Reading a nanobody interface on a DUF7716 protein

The starting design is a 116-residue nanobody that sits against an acidic face of its target, a DUF7716 domain-containing protein from Gammaproteobacteria.

Target sequence: MKLINVITDRSSLDESYTIYATTPWTKNSECVVEYEPDDGALPDAAKINGMKYFIEVFLLNEFVEGWLANSNVKPSDEEICQRVIYYAQNDA

Starting nanobody: QLQLVESGGGLVQAGGSLRLSCTASGSVHNMGWFRQGPGKEREFVAYIVVRRGSIYYADSVKGRFTISRDNAKNTLYLQMNSLKSEDTAVYYCAARPKEDRDLYVWGKGTRVTVSS

Computed backbone of the complex, before any changes:
């Protein structure tokens, strides 16, 4: 799956799951959405594909909701995706 | 290796209150509470993004639960008020270590039972 598509379709995701994505993170990064393993390691799908922890789904949803509530203009899907990538790199 | 130790669980009547504690043995990136009810997957309850101090709650607990942190004791708290039977679960403290964000460390959990 591409990262921009997962972020755009975030409302369909299980909030208890986590997004893992190939680095460097871009809108076109391959990603998986996985339940966190009980041992706390990277899930096998992320390891096999060389993916790193990106963001939890619940955190993604709460961040985007807060950012949109403070925005004067409705951002595009690409703008939302890039803002989420910036948040994951710098603030999360 | 980062370790998390929870305490404060117990049996409480509906409408009652409990305070959970979680002490971390080292530096954390993010820290929060999850819970797992019988036959269910773990679900998010409350979370702190340490870098920004941002606090997030699941919709089911907003207005009833308060997360807080004592930096000097390296301890996370969850104040749970107006408890309901659906709050019955094992509550887990969780954190991502500051040195490796790909890891997610879980505590052993503390049981909360809310009787009607």
């Amino acid at each position: 799956m591409k990262l921009i598509n997962v972020i755009t379709d975030r409302s369909s995701l299980d909030e208890s799951y986590t997004i893992y994505a190939t680095t460097p993170w871009t809108k076109n990064s391959e990603c998986v959405v996985e339940y966190e393993p009980d041992d706390g390691a990277l899930p096998d799908a992320a390891k096999i594909n060389g993916m790193k922890y990106f963001i939890e789904v619940f955190l993604l949803n709460e961040f985007v909701e807060g950012w949109l509530a403070n925005s004067n203009v409705k951002p595009s899907d690409e703008e939302i995706c890039q803002r989420v990538i910036y948040y994951a790199q710098n603030d999360a | 290796q980062l370790q998390l130790v929870e305490s404060g669980g117990g049996l409480v009547q509906a409408g009652g209150s409990l305070r959970l504690s979680c002490t971390a043995s080292g530096s954390v990136h993010n820290m929060g509470w999850f819970r797992q009810g019988p036959g269910k997957e773990r679900e998010f309850v409350a979370y702190i993004v340490v870098r920004r101090g941002s606090i997030y709650y699941a919709d089911s607990v907003k207005g009833r639960f308060t997360i807080s942190r004592d930096n000097a004791k390296n301890t996370l708290y969850l104040q749970m008020n107006s408890l309901k039977s659906e709050d019955t679960a094992v509550y887990y403290c969780a954190a991502r270590p500051k040195e490796d964000r790909d890891l997610y460390v879980w505590g052993k959990g503390t049981r909360v039972t809310v009787s009607s």

Numbering is sequential along each chain, not an antibody scheme. In the binder's CDR3 loop, Arg96 pairs with target Glu36 and Glu56, and Asp102 with target Lys52. The binder's Phe34, Phe44 and Tyr47 gather around target Phe58.

All structures and effects on binding here are a prediction model's estimates, not measurements. Each candidate is built on, and compared with, the best design so far: the incumbent.

Does Arg96→Met weaken predicted binding? Yes, greatly. Arginine makes two salt bridges and rests against target Tyr53, while the methionine candidate has no reliable pose. A neutral side chain probably leaves the two target glutamates without a countercharge.

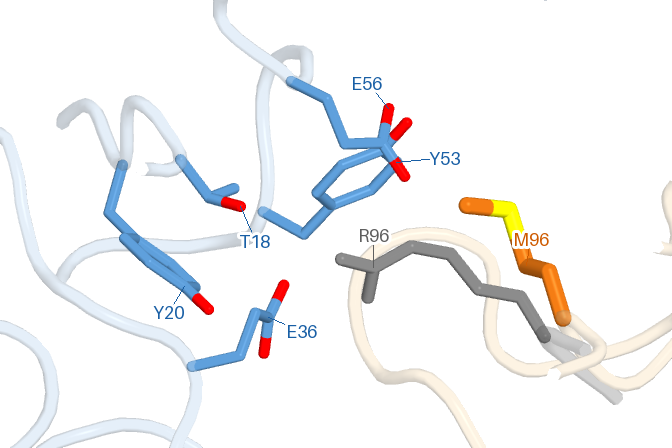
Arg96→Met laid onto the incumbent's pose, with the old side chain gray, the new one orange, and target residues including Glu36, Tyr53 and Glu56 blue. In every panel, a dashed line is a polar contact in that particular model; the text goes by what most predictions agree on, which may be fewer bonds.

Is Tyr47→Phe with Arg96→Lys a stronger binder, a weaker one, or no change? Much weaker in the model, with no settled placement. Phenylalanine lacks the hydroxyl that bonds to target Glu56, and lysine may span two carboxylates less well than arginine. Either edit could be responsible.

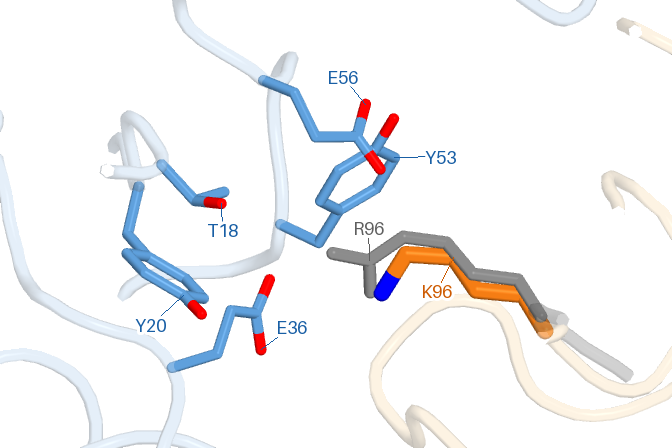
Arg96→Lys near target Glu36, Tyr53 and Glu56.

Can Arg101→Asn, also in CDR3, out-bind the incumbent? No, it is predicted to fall short. Asparagine still meets target Tyr53 but loses arginine's hydrogen bond to the backbone of target Ala92, perhaps for lack of reach. Binder His29 lets go of Ala92 too.

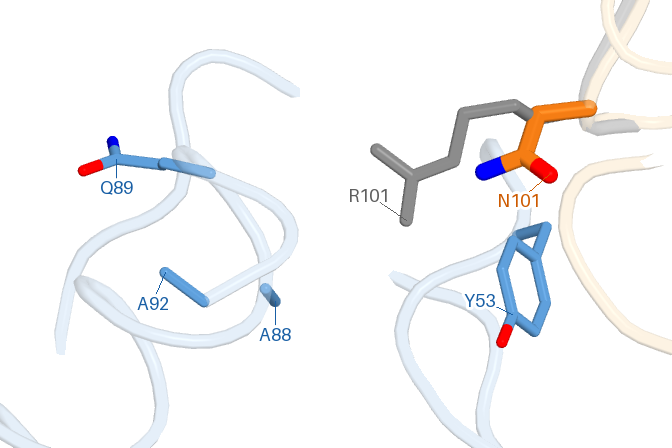
Arg101→Asn near target Tyr53 and Ala92.

Is Glu99→Asp with Arg101→Leu deleterious to binding? No, it is predicted to be neutral, and the incumbent stays. Position 99 has no lasting target contact either way. Leucine loses the bond to target Ala92 but still lies against Tyr53, hinting that a nonpolar surface for this ring matters more.

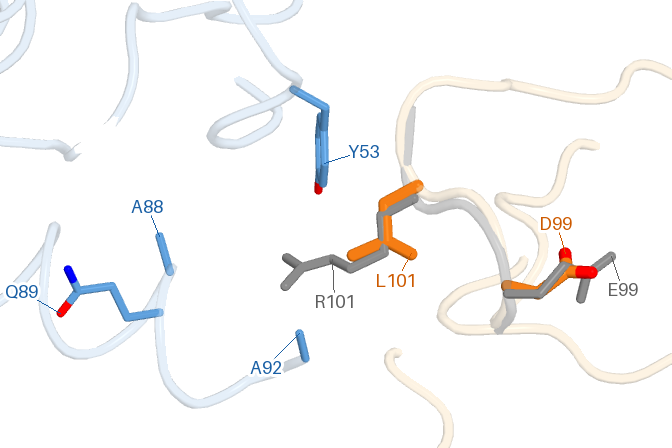
Arg101→Leu and Glu99→Asp, with target Tyr53 and Ala92.

Is modelled binding worse or better with Arg101→Glu? Worse. Glutamate only grazes target Tyr53 and makes no bond to Ala92. A negative charge is probably unwelcome beside this acidic surface.

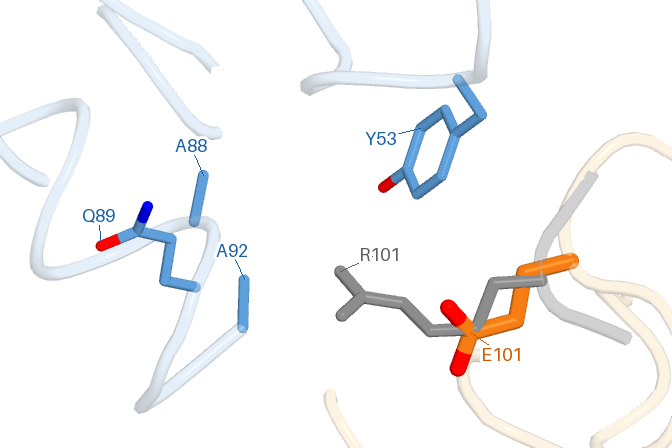
Arg101→Glu near target Tyr53 and Ala92.

Does Tyr47→Glu weaken computed binding? Yes, severely. Tyrosine leans on target Phe58 and hydrogen-bonds to Glu56, but glutamate yields no convincing complex. It likely puts one acid beside another while removing aromatic packing.

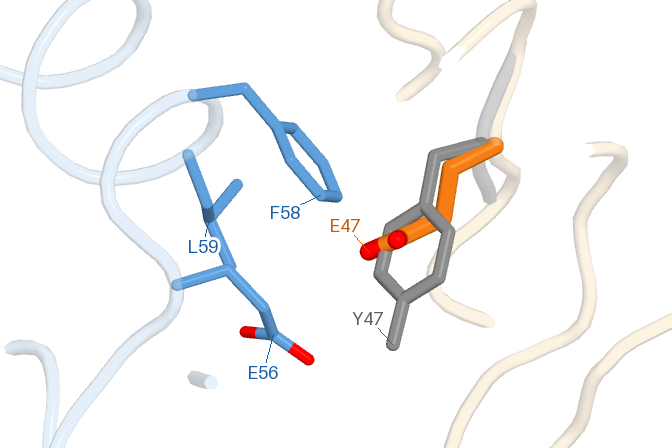
Tyr47→Glu laid onto the incumbent's pose, near target Glu56, Phe58 and Leu59.

Where does Asn30→Ile with Arg51→Ile belong: stronger, weaker or no change? No real change is predicted, and neither edit is kept. Binder position 30 only skims the target before and after. Position 51 gives up target Asn90 and Asp91, a loss possibly offset by new packing of binder Tyr104 and Trp106 against target Gly40 and Glu36.

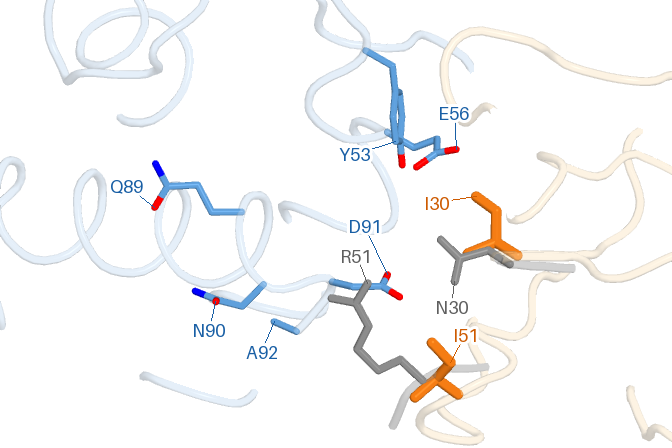
Arg51→Ile and Asn30→Ile, with target Tyr53, Glu56, Asn90 and Asp91.

Can Ile55→Lys, in the CDR2 region, out-bind the incumbent? Yes, the model says it can, and it becomes the incumbent. Neither residue holds a steady contact with the target, so direct contacts do not explain the gain. Elsewhere some contacts go and others appear, including binder Trp106 against target Glu36. Added positive charge may help at a distance.

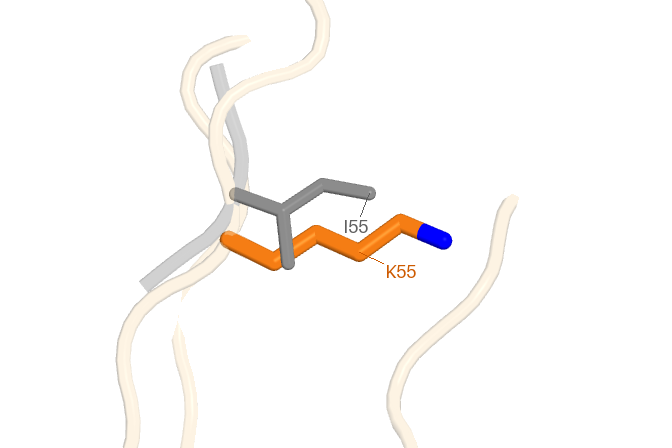
Ile55→Lys, with no target residue close enough to draw.

Is Val49→Met deleterious to predicted binding? Yes, it is. Valine fits against target Leu59 and Ala92, whereas methionine keeps only Leu59. The spot seems to suit a compact side chain.

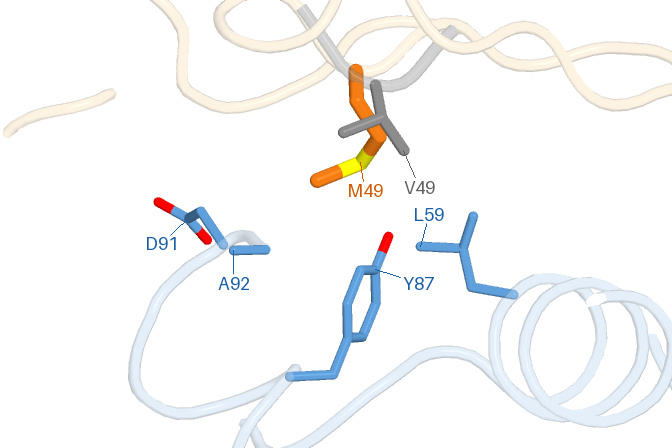
Val49→Met near target Leu59, Tyr87 and Ala92.

Is binding expected to be worse or better with Arg51→Asn? Worse. Arginine hydrogen-bonds to the backbone of target Asn90, while asparagine merely brushes Asp91. That is at most a partial explanation, since the earlier candidate with Ile51 loses the same bond and still ties.

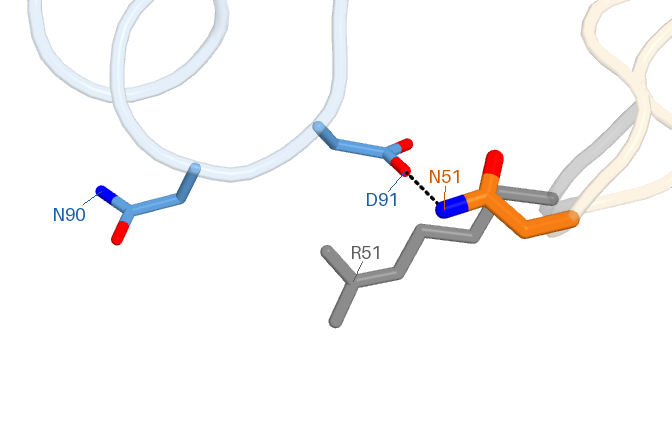
Arg51→Asn near target Asn90 and Asp91.

Does Tyr47→Glu with Asp102→His weaken modelled binding? Yes, drastically, and no dependable pose remains. Histidine cannot reproduce aspartate's salt bridge to target Lys52. However, Tyr47→Glu is very damaging alone, so this says little about histidine.

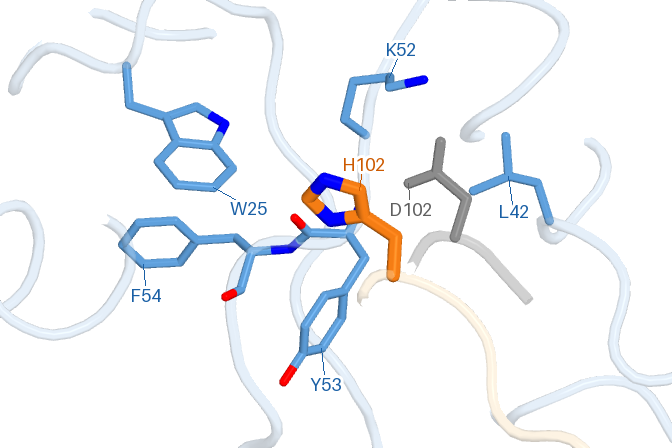
Asp102→His laid onto the incumbent's pose, near target Leu42, Lys52 and Tyr53.

Stronger, weaker or unchanged: which describes Asp102→Gly with Tyr104→Ser? Weaker, by prediction. Glycine forfeits the salt bridge to target Lys52, the packing against Leu42 and the bond to Tyr53's backbone. Serine hydrogen-bonds to target Glu36 and touches Gly40, but loses tyrosine's backbone bond to that glycine. The two effects cannot be separated.

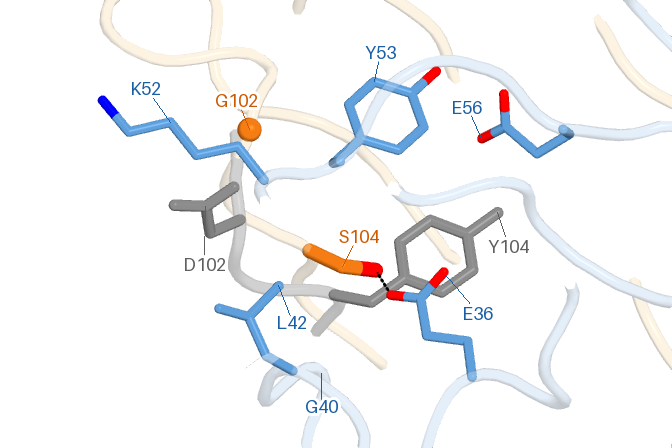
Asp102→Gly and Tyr104→Ser, with target Glu36, Gly40, Leu42 and Lys52.

Can Val49→Ile with Arg52→Lys out-bind the incumbent? No, it falls short in the model. Isoleucine, like methionine, keeps target Leu59 but loses Ala92, and lysine fails to hold arginine's salt bridge to target Asp91. Both edits look conservative, yet each drops a contact that may matter.

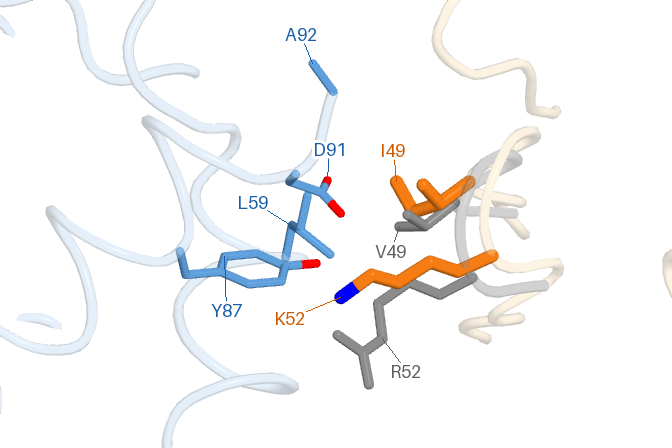
Val49→Ile and Arg52→Lys, with target Leu59, Asp91 and Ala92.

Is Tyr47→Asn deleterious to binding? No, it is predicted to be advantageous, and it joins Lys55 in the incumbent. Asparagine stays against target Phe58 but drops the hydrogen bond to Glu56, which now bonds to binder Asn30. Binder Arg101 also gains a salt bridge to target Asp91. A small, neutral residue may allow a rearrangement that charged glutamate does not.

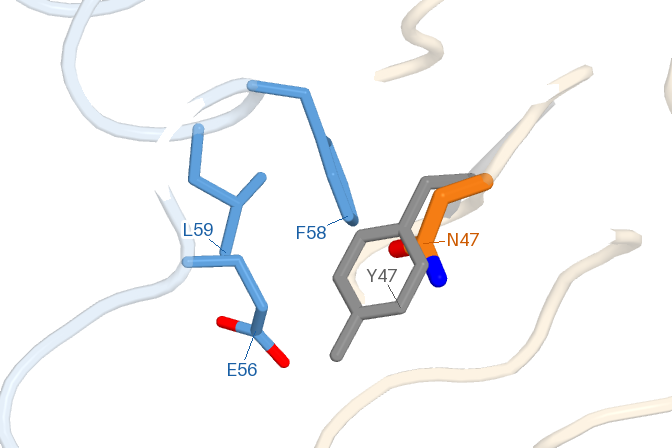
Tyr47→Asn near target Glu56, Phe58 and Leu59.

Is computed binding worse or better with Arg51→Lys and Leu103→Gln? Better, and both are carried forward. Leucine hardly reaches the target, whereas glutamine hydrogen-bonds to the backbone of target Asp39 and Gly40. Lysine loosens arginine's hold on target Asn90 and Asp91. The new bonds could contribute, but neither edit is tested alone.

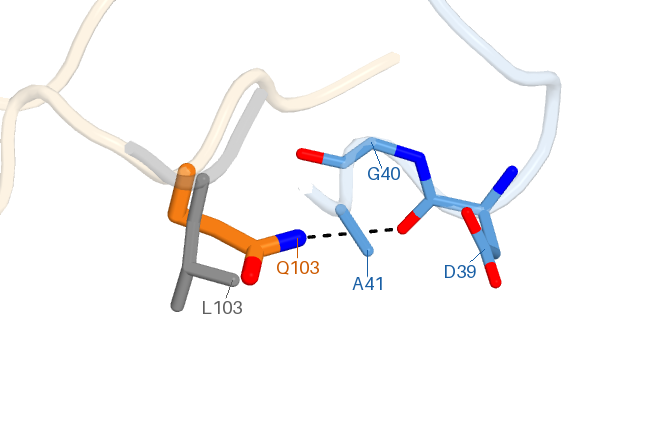
Leu103→Gln near target Asp39, Gly40 and Ala41.

Does Arg101→Val with Asp102→Leu weaken predicted binding? Yes, sharply. The model can no longer place the nanobody with confidence. Nonpolar side chains cannot make the salt bridges to target Asp91 and Lys52, a likely cause, though each edit's share is unknown.

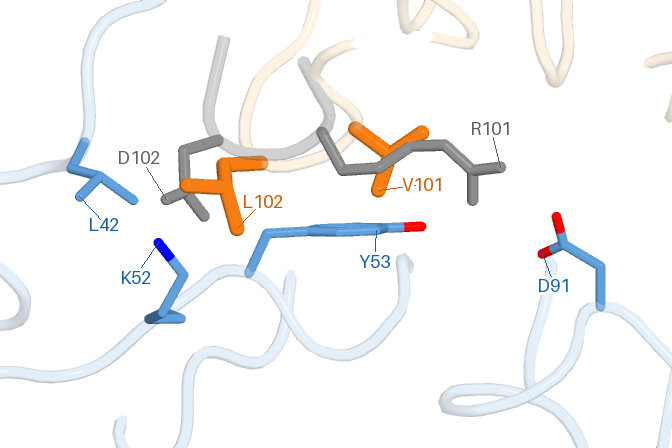
Asp102→Leu and Arg101→Val laid onto the incumbent's pose, near target Lys52, Tyr53 and Asp91.

Does Tyr104→Asn count as stronger, weaker or no change? Far weaker in the prediction, with no trustworthy pose. Tyrosine lies against target Glu36 and Gly40, and its ring may steady the backbone bond to Gly40. Serine here costs less in an earlier, different candidate, so the penalty may depend on the replacement and its surroundings.

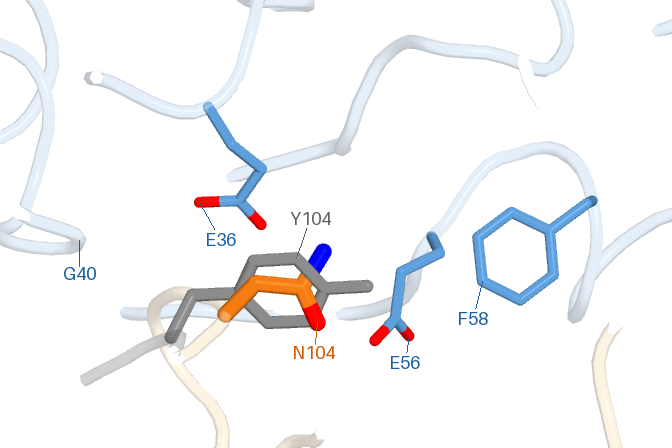
Tyr104→Asn laid onto the incumbent's pose, near target Glu36 and Gly40.

Can Arg101→Ser out-bind the incumbent? No, it is predicted to fall far short, with no clear docking position. Serine is probably too small to cover target Tyr53, and it cannot replace arginine's salt bridge to Asp91.

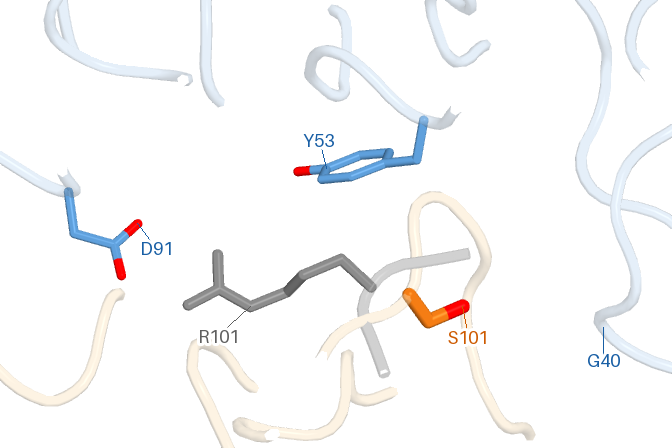
Arg101→Ser laid onto the incumbent's pose, near target Gly40, Tyr53 and Asp91.

The best design in this ranked series carries Tyr47→Asn, Arg51→Lys, Ile55→Lys and Leu103→Gln. It ranks far above the start in predicted binding, and its interface is modelled with confidence.

Final nanobody: QLQLVESGGGLVQAGGSLRLSCTASGSVHNMGWFRQGPGKEREFVANIVVKRGSKYYADSVKGRFTISRDNAKNTLYLQMNSLKSEDTAVYYCAARPKEDRDQYVWGKGTRVTVSS

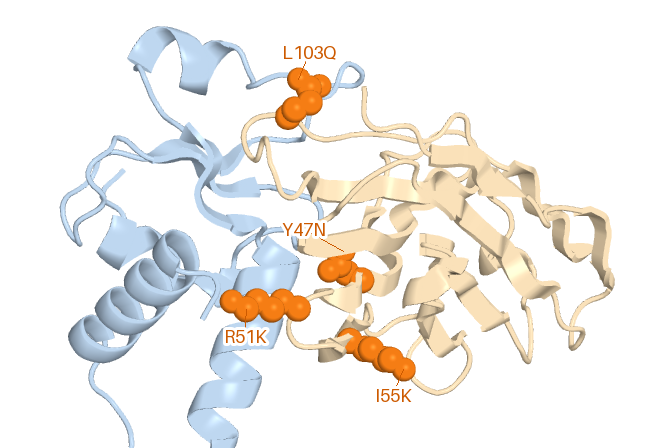
The final complex, with the target pale blue, the binder pale orange, and side chains that differ from the start as orange spheres.

Against this target, the predictions favor a CDR3 with well-placed charges: Arg96 between target Glu36 and Glu56, and Asp102 against target Lys52. Binder position 101 needs to cover target Tyr53. Leucine appears tolerable there in one pairing, but arginine can also reach Asp91. Along the target loop from Glu36 to Gly40, the model prefers binder Tyr104, plus Gln103 when paired with Lys51.

Outside CDR3, the predictions favor binder Phe34, Phe44 and a neutral Asn47 around target Phe58, a compact Val49 against target Leu59, and lysine at binder position 55, just off the interface. They argue against acids at 47 or 101, short polar residues at 101 or 104, extra bulk at 49, and removing the charge at 96 or, on less direct evidence, 102.